# Fitting a minibinder to a helical face of an AbrB/MazE/SpoVT family protein

A surface that mixes leucines and aromatic rings with arginines and amides asks two things of a binder: to shield the nonpolar side chains from water, and to leave the polar ones with partners. That was the problem at this largely helical site on an AbrB/MazE/SpoVT family DNA-binding domain-containing protein from Paenibacillus macquariensis. All structures and effects on binding here were judgments computed from predicted complexes, and none was measured.

The target sequence, possibly a single domain of the protein: MTADEIMTEIEIMDNGQRIKLLGLLYDKHFNNSGRTWEEVQEERYLKIEAESEPIDTDGQVTIPIEIRTKLNLNTGDTVLFQFQFGRCYVVKTEDSLD

The starting 69-residue minibinder: SSKLSHEVPEELEKKARSMIENGEKTTRESVMRVVNEIAEKYGLNEEDKVIPQLFFVLLLPIFAEEANQ

The binder met the target with its N-terminal loop, helix 1 and helix 3. Each mutant was built on and compared with the template, meaning the leading design at that point. Substitutions always refer to the binder.

## 1. L54F and I62R

Both positions lay in helix 3, where L54 rested against target I10 and L25, and I62 against target N15, R18, I19 and F85. The pair was expected to reduce affinity sharply, and the mutant had no reliably predicted binding mode. Phenylalanine may have been too bulky, or arginine may have been repelled by target R18.

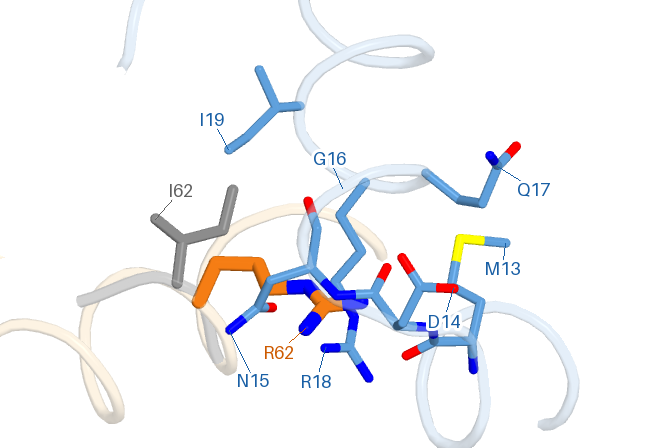
I62R near target N15, R18 and I19, with the mutant overlaid on the template's pose; in the close-ups the old side chain is gray, the new one orange and the target blue. Throughout, dashed lines are the polar contacts of just the one model drawn; the description keeps to bonds found in a majority of the models.

## 2. L54F and L58D

L54F was now paired with a change at L58, which sat among target I10, R18, L21 and L22. This combination was computed to be highly unfavorable and gave no trustworthy complex. Burying a carboxylate among aliphatic side chains is costly, even with an arginine nearby, although L54F may also have contributed.

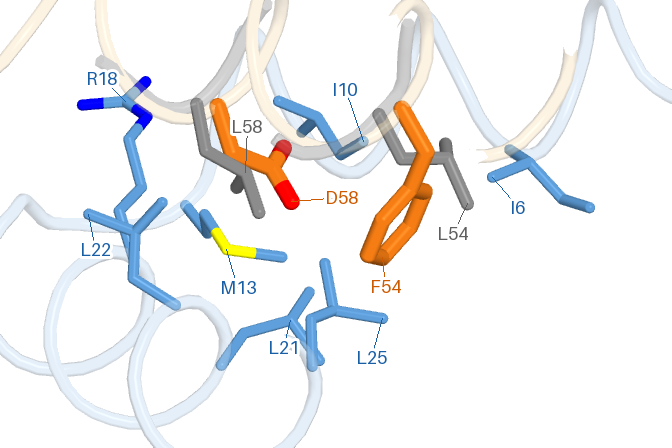
L58D and L54F, overlaid on the template's pose, near target I10, R18, L21, L22 and L25.

## 3. E13Q and P61L

In helix 1, E13 hydrogen-bonded to target Q41 and formed a salt bridge with target R44. In helix 3, P61 touched target R18. Together the substitutions were expected to enhance affinity, and the mutant became the template.

Q13 gave up the salt bridge but kept the bond to Q41 and lay against target W37. L61 reached target I10 and E11 as well as R18. Binder P9 also gained contact with W37, and the backbone of binder I62 bonded to target N15, while binder E65 lost its hydrogen bond to that residue. Leucine covers more surface than proline and restores a helical backbone NH, which plausibly helped, but neither substitution was tested alone.

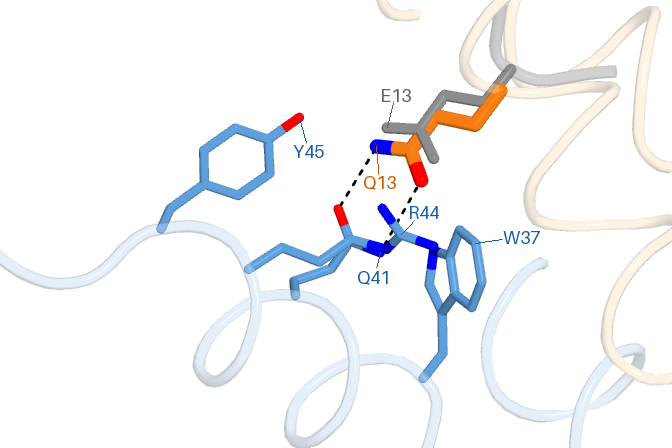
E13Q with target W37, Q41, R44 and Y45.

## 4. L4V and I62V

The loop residue L4 leaned on target F30 and made backbone-to-backbone hydrogen bonds with target H29 and N31. I62 by now touched target N15, R18, I19 and L22. Shortening both was computed to be roughly neutral, so the template stayed.

V4 kept F30 and the N31 bond but lost the H29 bond, and V62 lost only L22. Both positions apparently tolerated a smaller branched side chain, perhaps offset by new contacts such as that of binder I51 with target L25.

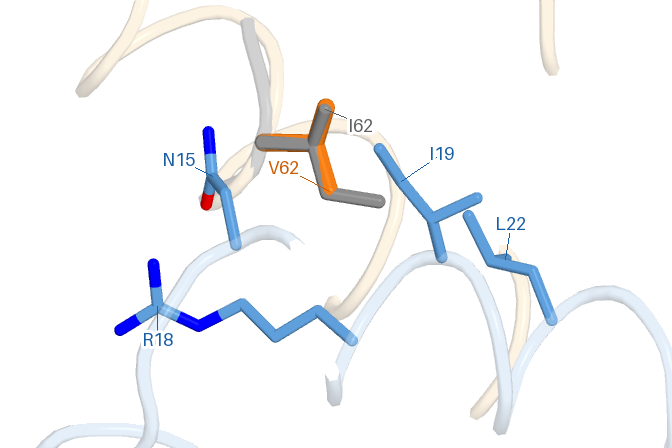
I62V beside target N15, R18, I19 and L22.

## 5. L4H and P9A

L4 tied the loop to target H29, F30 and N31, while P9 in helix 1 nestled against target Y26, F30 and W37. Changing both was expected to hurt badly.

H4 still touched F30 but lost both backbone bonds, and A9 no longer reached W37. Binder K3 let go of target D27, H29 and F30. Binder H6 made new contacts with target Y26, F30 and N32, but these apparently could not compensate for the rearranged loop and the smaller residue at position 9.

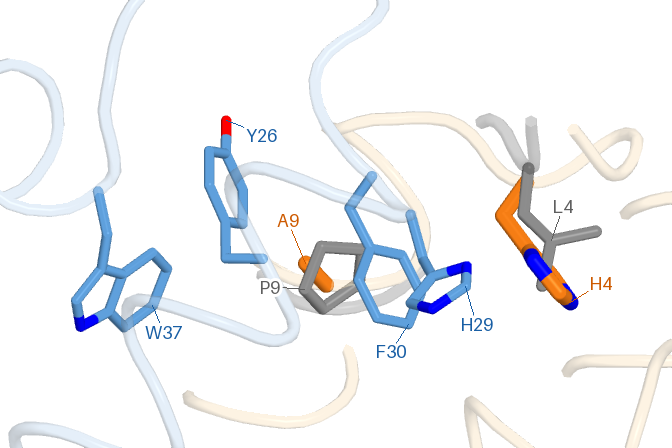
P9A and L4H with target Y26, H29, F30 and W37.

## 6. L58A and E65K

L58 filled the space between target I10, R18, L21 and L22. Farther along helix 3, E65 touched target N15 and paired with the charge of R18. A large reduction in affinity was expected for this mutant, which could not be placed with confidence. Alanine would probably leave a cavity, and lysine would turn attraction to R18 into repulsion. Either could have been responsible.

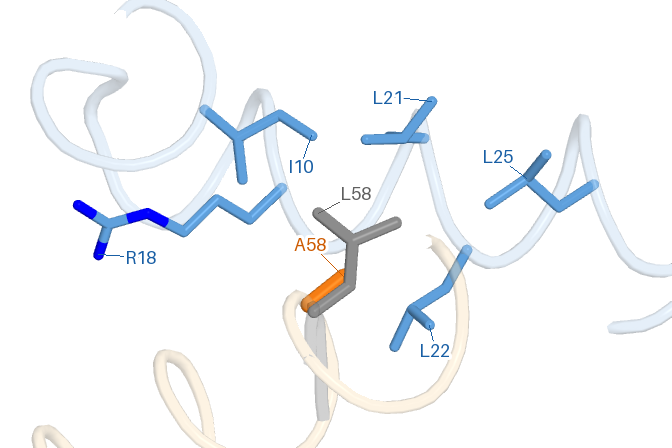
L58A among target I10, R18, L21, L22 and L25.

## 7. P9R and I51Y

P9 faced the rings of target Y26, F30 and W37, and I51 in helix 3 lay against target H29 and F30. The computed effect was strongly unfavorable, and no dependable pose emerged. Both replacements were larger and more polar, so they may have crowded the region around F30.

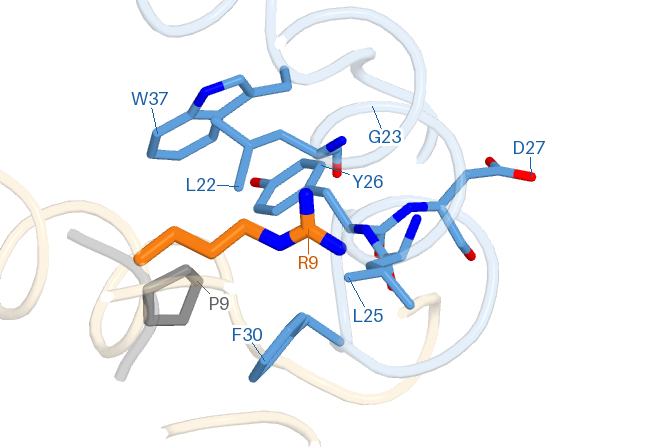
P9R near target Y26, F30 and W37, overlaid on the template's pose.

## 8. I51L and F55W

I51 bordered target H29 and F30. One helical turn away, F55 was surrounded by target L22, L25, Y26, F30 and W37. These chemically conservative substitutions were expected to hurt severely, and the binder's position became uncertain. An indole may not fit a pocket that suits a phenyl ring, though the altered branching at position 51 could also have mattered.

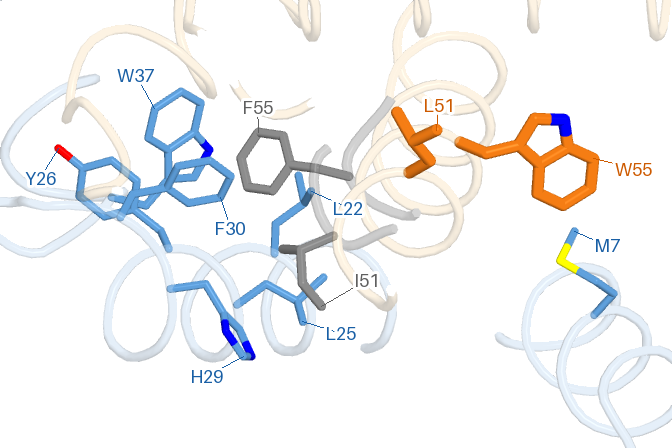
F55W and I51L, overlaid on the template's pose, with target L22, L25, Y26, H29, F30 and W37.

## 9. L4M

This mutant changed only L4, with its side chain on target F30 and its backbone bonded to target H29 and N31. Methionine was computed to be unfavorable.

M4 kept F30 and the H29 bond but lost the bond to N31, whereas the tolerated valine had kept N31 and lost H29. This suggested that the N31 bond mattered more, and that a flexible, unbranched side chain held the backbone less well for it.

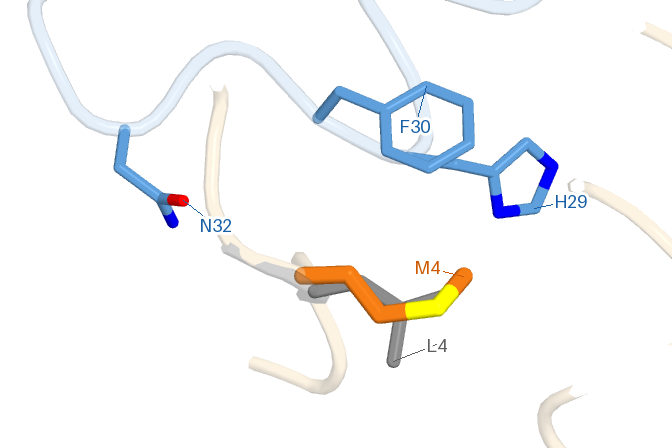
L4M beside target H29, F30 and N32.

## 10. L4D and E65H

These substitutions replaced the leucine on target F30 and the glutamate paired with target R18. They were expected to reduce affinity greatly.

D4 made no persistent contact, and binder K3 again lost target D27, H29 and F30. H65 hydrogen-bonded to target N15 but formed no salt bridge. Aspartate is a poor partner for a phenyl ring and probably released the loop, while the lost charge pair may have added to the cost.

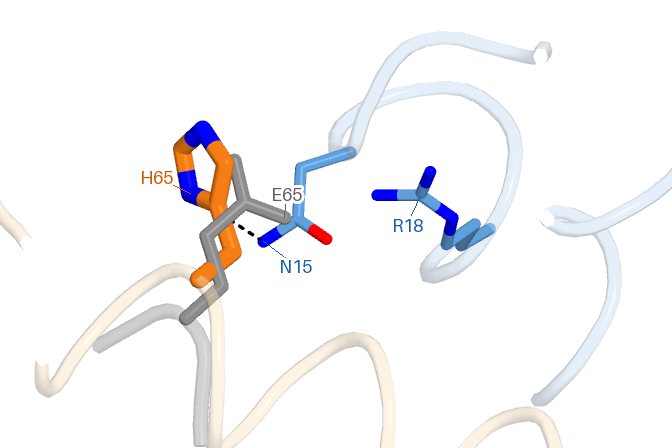
E65H with target N15 and R18.

## 11. L4P and R17K

L4 anchored the loop at target H29, F30 and N31, while R17 in helix 1 only grazed target Y45. The pair was computed to be very unfavorable.

P4 stayed against F30 without either backbone bond, and K17 had no lasting contact. Proline lacks an amide hydrogen and restricts the backbone, making it the likelier cause, although R17K was never tested separately.

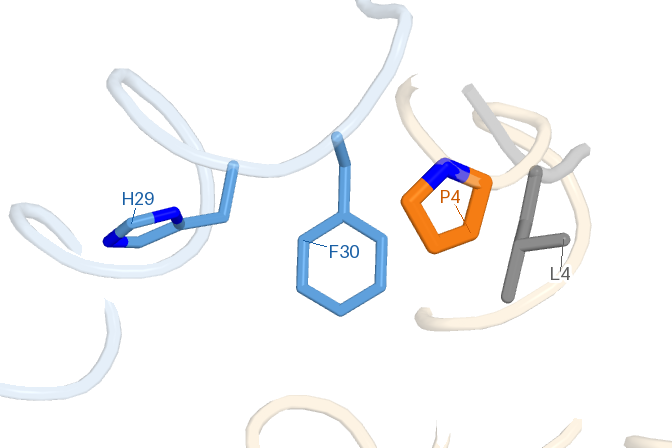
L4P next to target H29 and F30.

## 12. K3L and F55K

K3 hydrogen-bonded to the backbone of target D27 and lay along target H29, F30 and N31. F55 occupied the pocket running from target L22 to W37. Affinity was expected to fall steeply, and the prediction settled on no convincing arrangement. Lysine at position 55 would put a charge in nonpolar surroundings, and leucine at position 3 could not make a side-chain hydrogen bond.

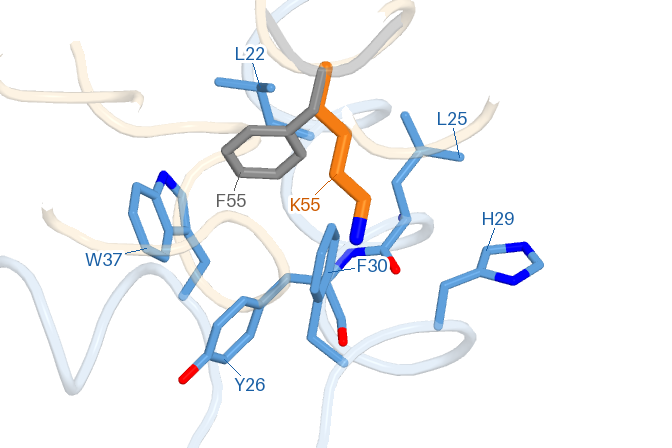
F55K, overlaid on the template's pose, among target L22, L25, Y26, F30 and W37.

## 13. P9Y

Only P9, the proline against target Y26, F30 and W37, was replaced here. Tyrosine was expected to hurt a great deal and left no credible pose. Aromatic neighbors do not guarantee room for another ring. Together with the alanine and arginine mutants, this suggested a need for proline's compact shape or its constraint on the backbone.

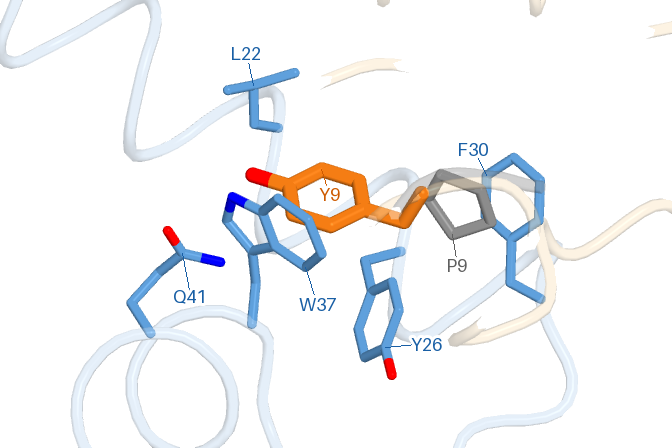
P9Y near target Y26, F30 and W37, overlaid on the template's pose.

## 14. E10L and S18A

In helix 1, E10 lay against target R44 without forming a salt bridge, and S18 had no regular contact with the target. The pair was expected to help, and both substitutions passed into the new template.

L10 settled against target W37, and binder L4 gained a further backbone hydrogen bond to target N31. A18 remained away from the interface. Leucine probably suited the indole better than glutamate did, while alanine may have steadied the helix, but their shares could not be separated.

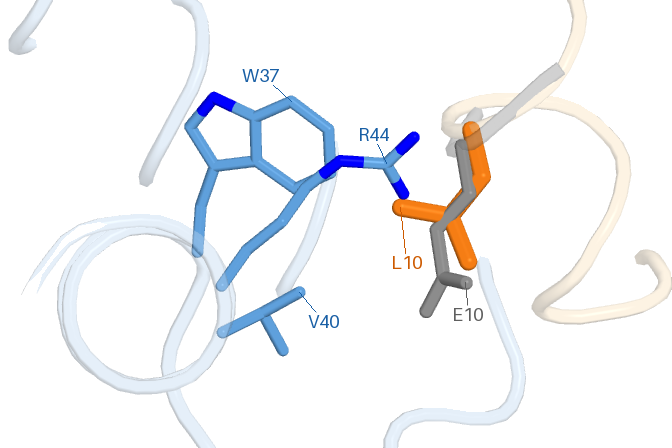
E10L with target W37, V40 and R44.

## 15. K14D

K14, also in helix 1, made no sustained contact with the target. Reversing its charge was computed to be favorable, and this mutant took over as the template.

D14 formed a salt bridge with target R44, and binder Q13 gained a hydrogen bond to the same arginine. The likely benefit was that R44, whose salt bridge had gone with E13Q, now had an acidic partner in place of a nearby positive charge.

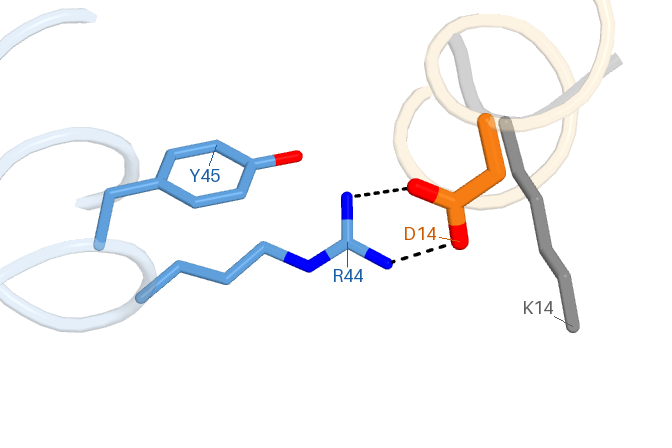
K14D with target R44 and Y45.

## 16. K3E and L4R

K3 and L4 together gripped target D27, H29, F30 and N31. Substituting both was expected to reduce affinity.

E3 merely brushed target N32, and R4 made no stable contact. Glutamate cannot donate lysine's hydrogen bond, and arginine probably favored solvent over F30. A new contact between binder P52 and F30 apparently did not make up the loss.

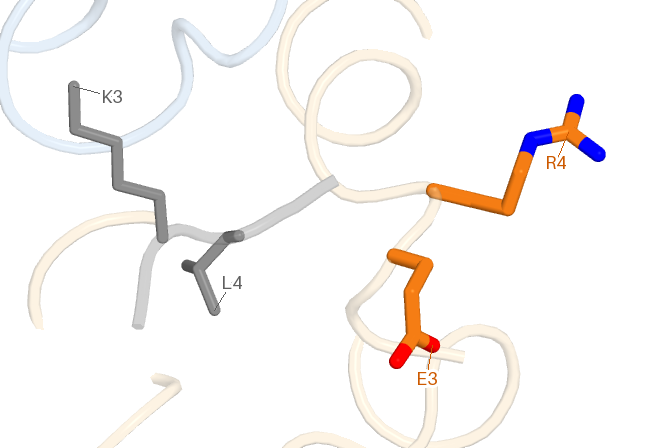
The site of K3E and L4R, with the template overlaid on the mutant's pose and no target residue near enough to draw.

## 17. K3G and L4H

The same loop residues, bonded to target D27, H29 and N31 and resting on F30, were changed to glycine and histidine. The result was computed to be unfavorable, and the template was retained.

G3 lost its hold on the target, and H4 touched F30 without the backbone bonds. Binder Q13 also lost its bond to target R44, and binder I62 its contact with target L22. A looser loop was a plausible cause, though the contacts did not explain these distant changes.

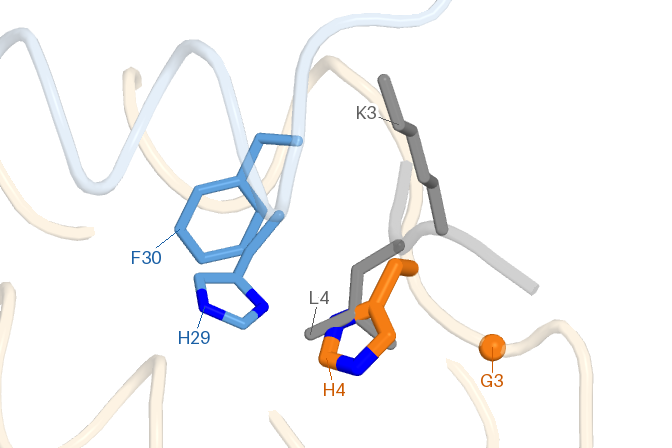
K3G and L4H near target H29 and F30, with the template overlaid on the mutant's pose.

## The final design

The best design was mutant 15, carrying E10L, E13Q, K14D, S18A and P61L. Its interface was predicted with confidence, and it was computed to be far more favorable than the starting design.

Its sequence: SSKLSHEVPLELQDKARAMIENGEKTTRESVMRVVNEIAEKYGLNEEDKVIPQLFFVLLLLIFAEEANQ

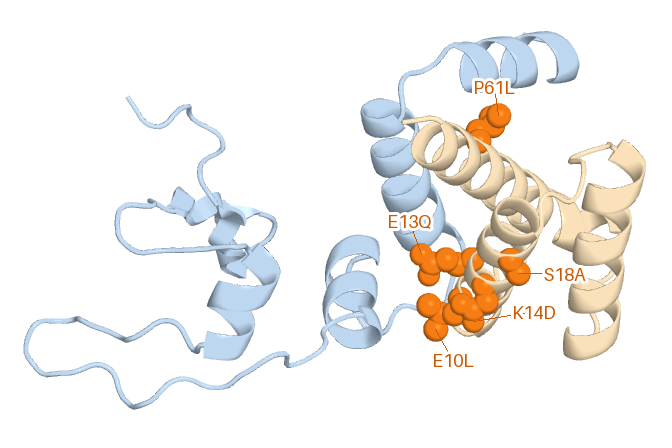
The whole final complex, with the target pale blue, the binder pale orange and the side chains that differ from the start as orange spheres.

## What the predictions favored

The predictions favored a closely fitted nonpolar center on helix 3. Binder F55 sat among target L22, L25, Y26, F30 and W37, and binder L58 among target I10, R18, L21 and L22. Aliphatic residues at binder positions 51, 54, 61 and 62 flanked them. Mutants with charges or larger rings here, or alanine at 58, fared poorly, though always with two substitutions at once.

The target's aromatic cluster was best served by proline at binder position 9 and, probably, leucine at 10. In the loop, the predictions preferred lysine at 3 and a branched aliphatic residue at 4, with its backbone bonded to target N31. Tyrosine at 9 and methionine at 4 were each computed to be unfavorable on their own.

At the polar edges, the favored binder offered D14 to target R44, Q13 to target Q41 and R44, and E65 to target R18. The aspartate had the most direct support. The predictions argued against placing positive charge beside those arginines, disturbing the loop's backbone bonds, or adding bulk to the closely fitted center.